The binder, a nanobody, covered a largely helical surface of barrier-to-autointegration factor, where a hydrophobic patch is bordered by loops carrying charged side chains.

Target sequence: MTTSQKHRDFVAEPMGEKPVGSLVGIGEVLGKKLEERGFDNAYVVLGQFLVLKKDEDLFREWLKDTCGANAKQSRDCFGCLREWCDAFL

Starting binder sequence: EVQLVESGGGVVQPGGSLRLSCAASGFTFSDQLESWVRQAPGKGPEWVSRIDTRRGSTYYADSVKGRFTISRDNSKNTLYLQMNSLRPEDTALYYCARWNVGPYPGFSSSQGTLVTVSS

In silico complex, binder last:
Amino acid sequence: MTTSQKHRDFVAEPMGEKPVGSLVGIGEVLGKKLEERGFDNAYVVLGQFLVLKKDEDLFREWLKDTCGANAKQSRDCFGCLREWCDAFL
Amino acid sequence: EVQLVESGGGVVQPGGSLRLSCAASGFTFSDQLESWVRQAPGKGPEWVSRIDTRRGSTYYADSVKGRFTISRDNSKNTLYLQMNSLRPEDTALYYCARWNVGPYPGFSSSQGTLVTVSS
């Protein structure tokens, strides 16, 4: 499985106040939709991941419902958040 | 570690109202994100509402918009959820969660208080 440069960059350091578009699978279109719903930083989306107890199905369904993420986009976003949490939490 | 204790749950008829409280004790950062979450019997957790305490911004799931209001009292370090026009589908265990911004985010959640909406 090939890990993208965006994925490696995201999991390499503390999240800080990085914009939501720094999440893997979240480009400009999805990022704008998330921002409109009040999810403008990656750490706000991390909060959703945590309150959904890191459950893949629940998180990916929430992401799809909130910004229209497709299967690949939601899988990638889940994966980078899970790996980030494993490294830093 | 921060401890979160919620209260205000109970049995109420459809159309009724309840106010939930979530008091925090221990050390907390002033820049916190706080959420209400609910879990209906046999279901997974569902996010309900979030407040960004620095900005005062509030956000709601579509299923509760217009009926629920999140707020906090900074002097009591207490988070509230005012629930109006309650429906049977709002029946769930409600709990609060908090996490802070920064290079080392912290996350805490409460045990939950049961809300039953039934005629």
């Amino acid at each position: 499985m090939t890990t993208s440069q965006k994925h490696r960059d995201f999991v390499a350091e503390p999240m800080g106040e990085k914009p939501v578009g720094s999440l893997v699978g979240i480009g400009e279109v999805l990022g704008k939709k998330l921002e409109e719903r009040g999810f403008d930083n990656a750490y706000v989306v991390l909060g959703q991941f945590l309150v959904l107890k890191k459950d893949e199905d629940l998180f990916r369904e929430w992401l799809k419902d909130t910004c229209g993420a497709n299967a690949k986009q939601s899988r990638d976003c889940f994966g980078c958040l899970r790996e980030w949490c494993d490294a830093f939490l | 570690e921060v401890q979160l204790v919620e209260s205000g749950g109970g049995v109420v008829q459809p159309g009724g109202s309840l106010r939930l409280s979530c008091a925090a004790s221990g050390f907390t950062f002033s820049d916190q994100l706080e959420s209400w979450v609910r879990q209906a019997p046999g279901k997974g957790p569902e996010w309900v509402s979030r407040i960004d305490t620095r900005r005062g911004s509030t956000y709601y799931a579509d299923s509760v918009k217009g009926r629920f209001t999140i707020s906090r009292d900074n002097s009591k370090n207490t988070l509230y959820l005012q629930m109006n026009s309650l429906r049977p589908e709002d029946t769930a265990l409600y709990y609060c969660a908090r996490w802070n911004v920064g290079p080392y985010p912290g996350f805490s959640s409460s045990q939950g208080t049961l809300v039953t909406v039934s005629s």

All structures and outcomes below were computed from a model and have not been verified by measurement. Residues are numbered sequentially along each chain, not by an antibody scheme. Each round was compared with the best design up to that point, called the reference.

## Round 1: R50K

Binder Arg50 hydrogen-bonded to the backbone of target Gly38 and rested against Val44. In silico, R50K lowered the expected affinity and was discarded. Lysine kept both contacts and added target Phe39, so the contacts did not explain the loss.

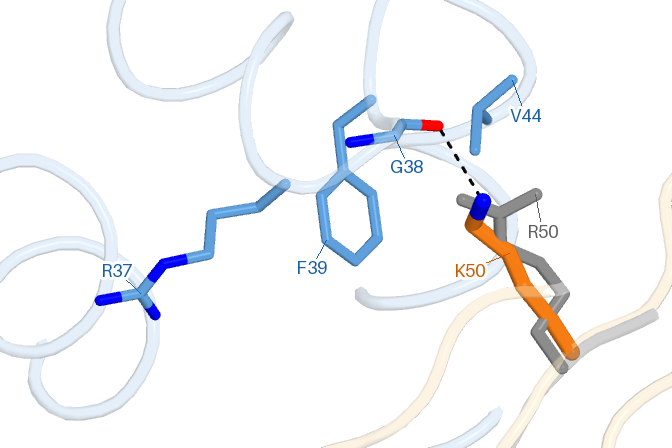
R50K, with the old side chain in gray, the new in orange, and target Arg37, Gly38, Phe39 and Val44 in blue. Each close-up shows one of several predicted models, with close polar atoms joined by dashes; the discussion ignores those that don't recur across predictions.

## Round 2: W99L

Binder Trp99 hydrogen-bonded to the backbone of target Tyr43 and lay over Gly47. W99L stabilized the modelled complex and entered the reference. Leucine instead met target Leu46 and Leu50, probably fitting this aliphatic patch better than the bulky indole. Binder Gln32 and Arg50 gained contacts with target Tyr43 and Phe39, respectively, while binder Asp62 lost its salt bridge to Arg37.

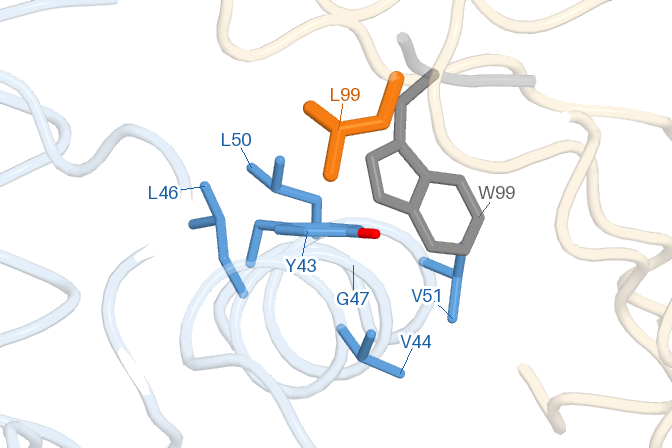
W99L with target Tyr43, Leu46, Gly47 and Leu50.

## Round 3: R50G

Binder Arg50 now touched target Gly38, Phe39 and Val44. Against the reference, R50G lowered predicted affinity and was dropped. Glycine made no lasting contact, and gains elsewhere, including the restored salt bridge to target Arg37, apparently could not replace the missing side chain.

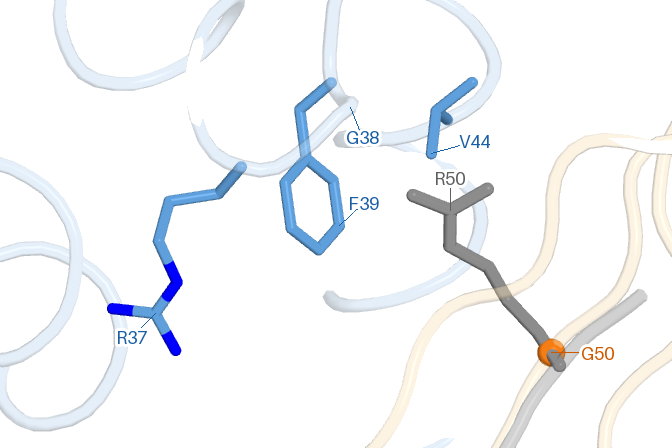
R50G with target Gly38, Phe39 and Val44.

## Round 4: L33Q and R50A

Binder Leu33 sat against target Tyr43 and Val44, beside the patch covered by binder Arg50. L33Q with R50A was predicted to weaken binding, and neither was kept. Gln33 only grazed target Val44, Gly47 and Gln48, and Ala50 had no stable partner. Lost packing at either position could have been responsible.

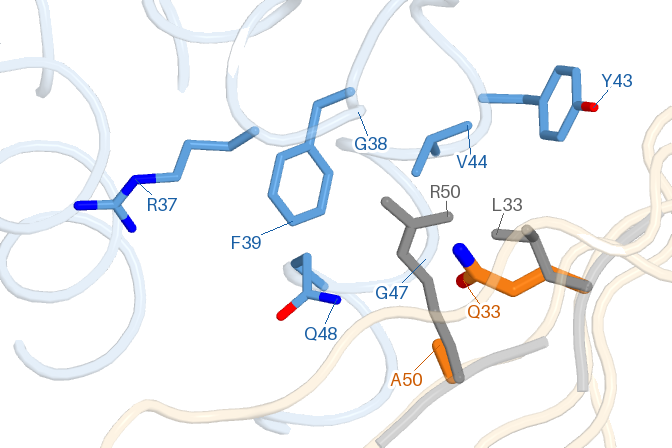
L33Q and R50A with target Gly38, Tyr43, Val44 and Gln48.

## Round 5: L99W and V101P

Binder Leu99 contacted target Leu46 and Leu50, and binder Val101 contacted Tyr43. In silico, L99W with V101P sharply lowered the expected affinity and was rejected. Tryptophan regained its hydrogen bond and touched both leucines, and proline stayed on target Tyr43, although the neighboring gains of round 2 disappeared. Proline may have strained the binder loop, but it was not tested alone.

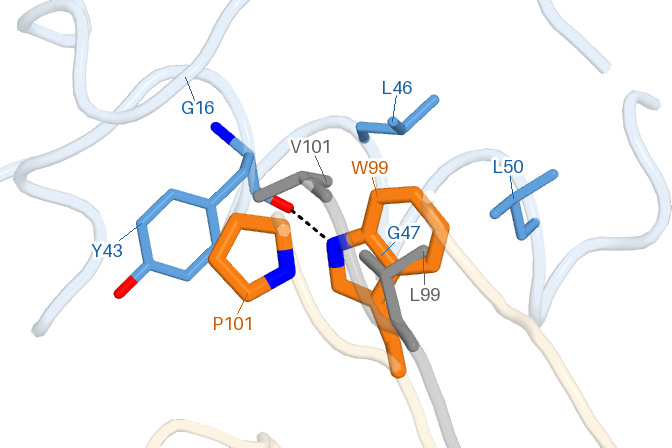
L99W and V101P with target Gly16, Tyr43, Leu46 and Leu50.

## Round 6: R55T and Y59T

Binder Arg55 formed a salt bridge with target Asp40, and binder Tyr59 leaned on Gly38. R55T with Y59T left the modelled complex about as stable, so the reference stood. Thr55 lost the bridge, Thr59 brushed target Arg37, and binder Arg50 lost its hydrogen bond. These polar contacts may have contributed little, perhaps because water competes for them.

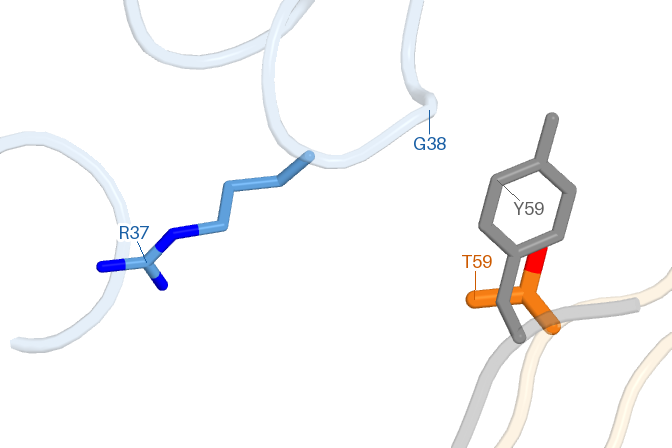
Y59T with target Arg37 and Gly38.

## Round 7: L33I

Binder Leu33 lay against target Tyr43 and Val44. Relative to the reference, L33I kept predicted affinity near baseline and was not adopted. Isoleucine preserved both contacts, suggesting that an equally sized aliphatic side chain could serve here.

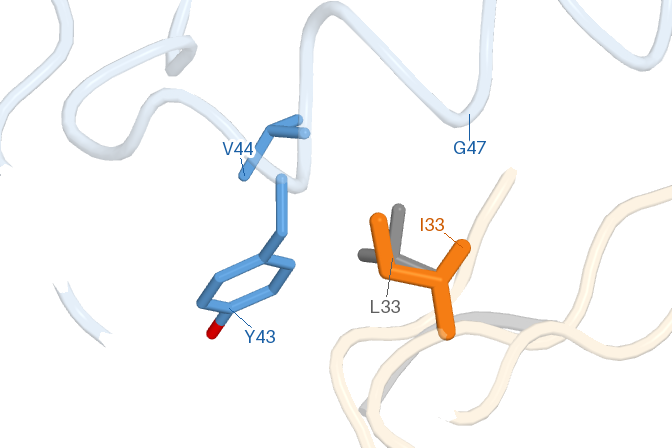
L33I with target Tyr43, Val44 and Gly47.

## Round 8: L33V and R50V

Binder Leu33 and Arg50 together covered target Gly38, Phe39, Tyr43 and Val44. L33V with R50V was predicted to weaken binding and was set aside. Val33 retained only target Tyr43, and Val50 scarcely reached Val44. The valines were probably too short, although their separate effects were unresolved.

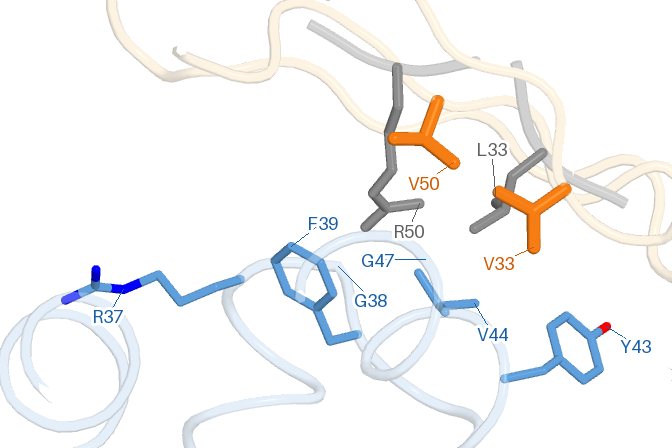
L33V and R50V with target Gly38, Phe39, Tyr43 and Val44.

## Round 9: R55S and L99W

Binder Arg55 paired with target Asp40, and binder Leu99 met Leu46 and Leu50. In silico, R55S with L99W reduced the expected affinity, leaving the reference in place. Serine lost the salt bridge, and tryptophan traded the target leucines for Gly47 and the Tyr43 backbone. Rounds 2 and 6 made tryptophan the likelier cause.

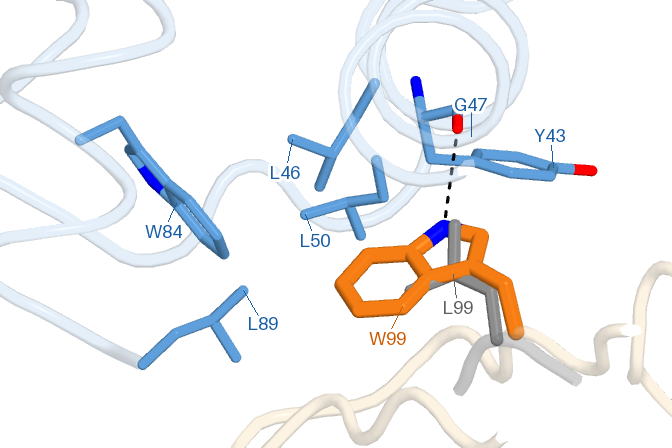
L99W with target Tyr43, Leu46, Gly47 and Leu50.

## Round 10: T58I

Binder Thr58 had no persistent contact with the target. T58I stabilized the modelled complex and was carried forward. Isoleucine made no such contact either, so the effect was presumably indirect. Binder Trp47 gained target Val44 and Gly47, and binder Pro45 exchanged Leu58 for Val51, while binder Leu33 and Arg50 released Val44 and Phe39, respectively.

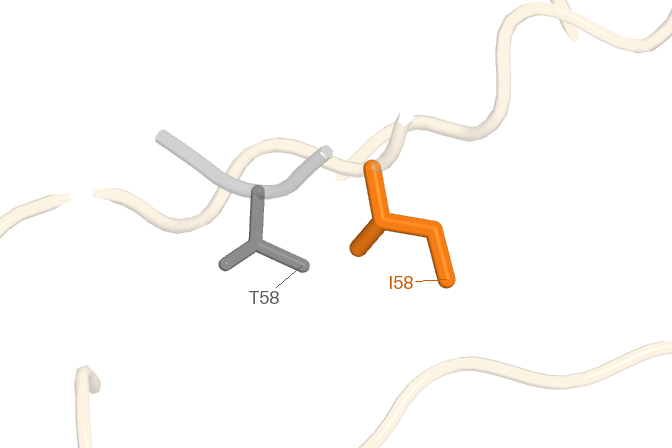
T58I, with no target residue near enough to be drawn.

## Round 11: L99E and F107L

Binder Leu99 and Phe107 both touched target Leu50, with Leu99 also reaching Leu46. Against the reference, L99E with F107L greatly lowered predicted affinity and was discarded. Glu99 left the leucines and hydrogen-bonded to the target Gly47 backbone, while Leu107 stayed on Leu50. A charge on this nonpolar patch was plausibly costly, but so perhaps was losing the aromatic ring.

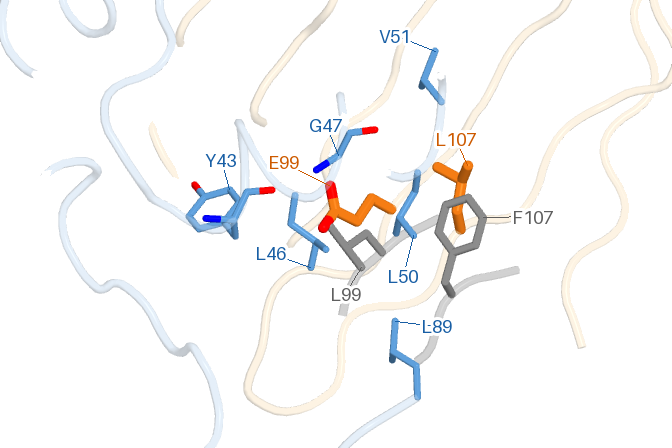
L99E and F107L with target Leu46, Gly47 and Leu50.

## Round 12: D52N

Binder Asp52 rested against target Tyr43 and hydrogen-bonded to it. D52N was predicted to leave binding essentially unchanged, and the reference was retained. Asparagine kept both interactions, which suggested that they did not require a charge.

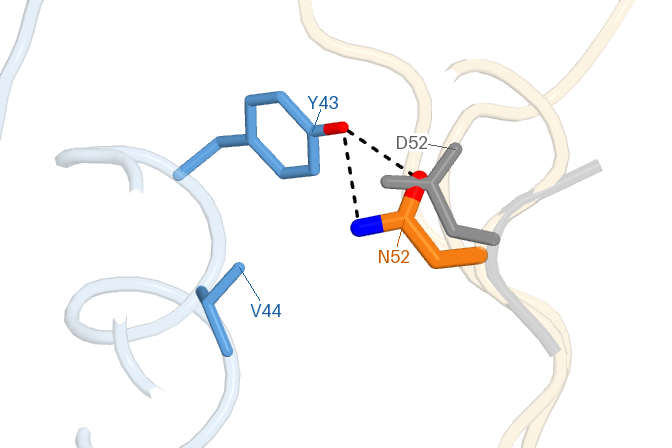
D52N with target Tyr43 and Val44.

## Round 13: G106A

Binder Gly106 only skimmed target Leu89. In silico, G106A did not appreciably alter the expected affinity and was not kept. Alanine made the same marginal contact, so its methyl group probably buried little surface.

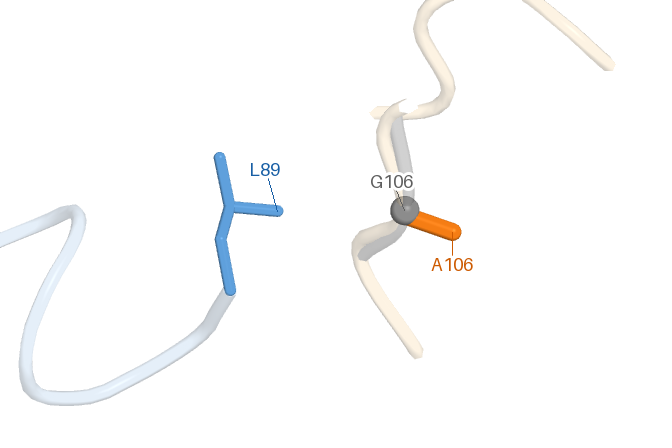
G106A with target Leu89.

## Round 14: L33F

Binder Leu33 now contacted only target Tyr43. L33F strongly destabilized the modelled complex and was rejected. Phenylalanine reached both Tyr43 and Val44, but binder Asp52 lost its packing against Tyr43. Since isoleucine had been tolerated, the larger ring likely crowded the site.

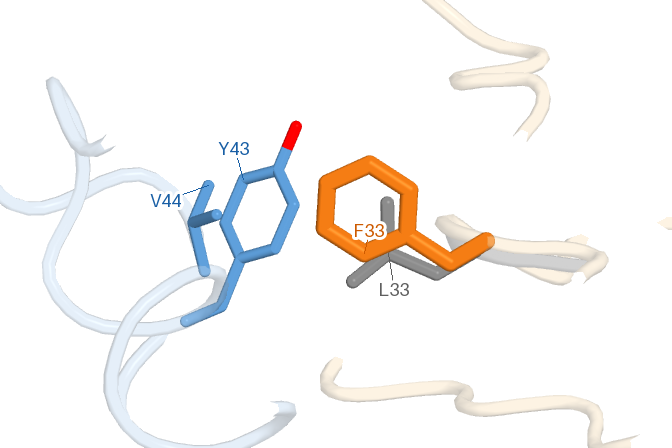
L33F with target Tyr43 and Val44.

## Round 15: D52N and G106S

Binder Asp52 engaged target Tyr43, and binder Gly106 lay at the fringe of Leu89. With the reference as the baseline, D52N with G106S raised predicted affinity, and both mutations were adopted. Their own contacts were unchanged, while binder Arg55 added packing against target Asp40. Because D52N alone had been neutral, the gain probably depended on serine, alone or with asparagine, though the contacts did not show how.

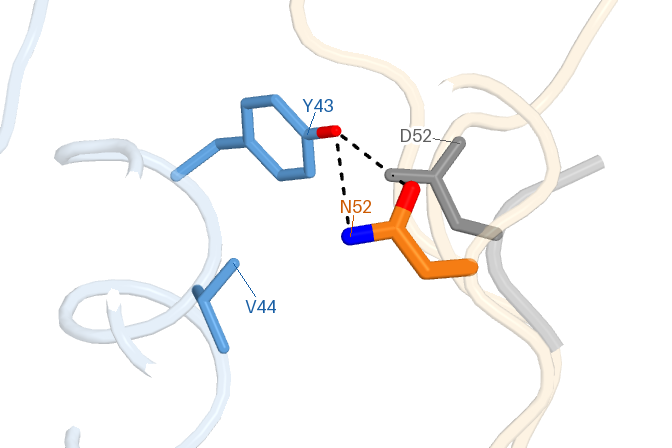
D52N with target Tyr43 and Val44.

## Round 16: R54Y and F107L

Binder Arg54 formed a salt bridge with target Glu17, and binder Phe107 rested on Leu50. R54Y with F107L was predicted to weaken binding severely and was dropped. Tyr54 found no steady partner, Leu107 kept Leu50, and binder Gln39 and Pro45 lost hold of target Lys53. The broken bridge may have mattered, but F107L had also accompanied the large loss in round 11, and neither mutation was isolated.

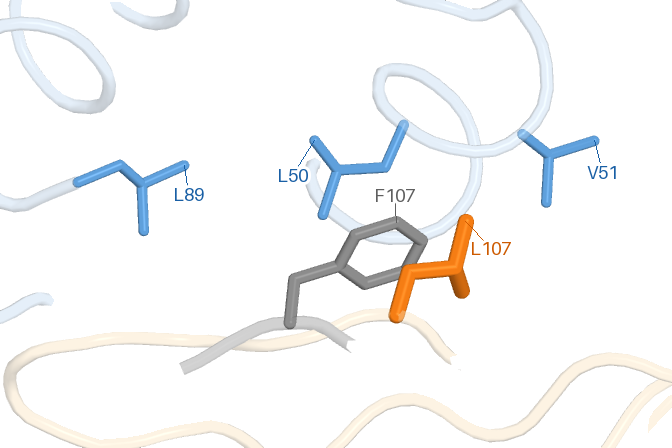
F107L with target Leu50, Val51 and Leu89.

## The resulting design and the target's preferences

The best design came from round 15. It carried D52N, T58I, W99L and G106S and was predicted to bind far better than the starting nanobody.

Final binder sequence: EVQLVESGGGVVQPGGSLRLSCAASGFTFSDQLESWVRQAPGKGPEWVSRINTRRGSIYYADSVKGRFTISRDNSKNTLYLQMNSLRPEDTALYYCARLNVGPYPSFSSSQGTLVTVSS

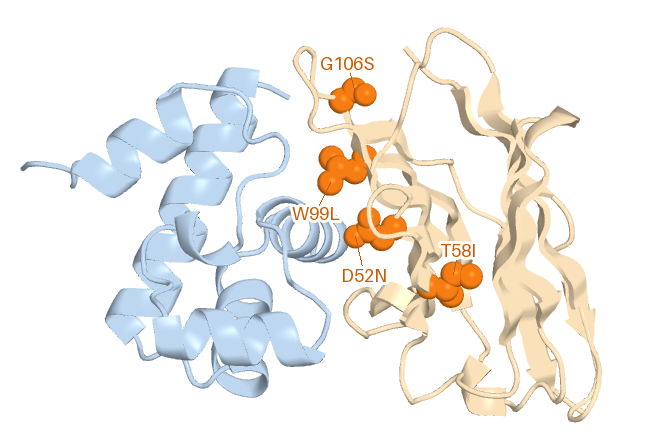
The final complex, with the target in pale blue, the binder in pale orange and the mutated side chains as orange spheres.

The predictions favored well-fitted nonpolar side chains over the target's helices. Binder Leu99 covered target Leu46 and, with Phe107, Leu50. Binder Val37, Pro45 and Trp47 surrounded target Val51, and binder Pro105 met Trp84 and Phe88, although these four positions were never varied. Target Tyr43 was suited by leucine or isoleucine at binder position 33 and a hydrogen-bonding aspartate or asparagine at 52.

At the rim, binder Arg54 and Arg55 paired with target Glu17 and Asp40, the latter bridge appearing dispensable, and binder Val101 made a backbone hydrogen bond with target Gly16. The predictions also favored binder Ile58, Ser106 alongside Asn52, and arginine over every replacement tried at 50, although positions 50, 58 and 106 made no firm contact in the final complex.

They disfavored aromatic bulk at binder positions 33 and 99 and shorter side chains at 50. Glu99, Pro101, Tyr54, Leu107, Gln33 and Val33 appeared only in double mutants with weaker predicted binding, so the case for avoiding each remained tentative.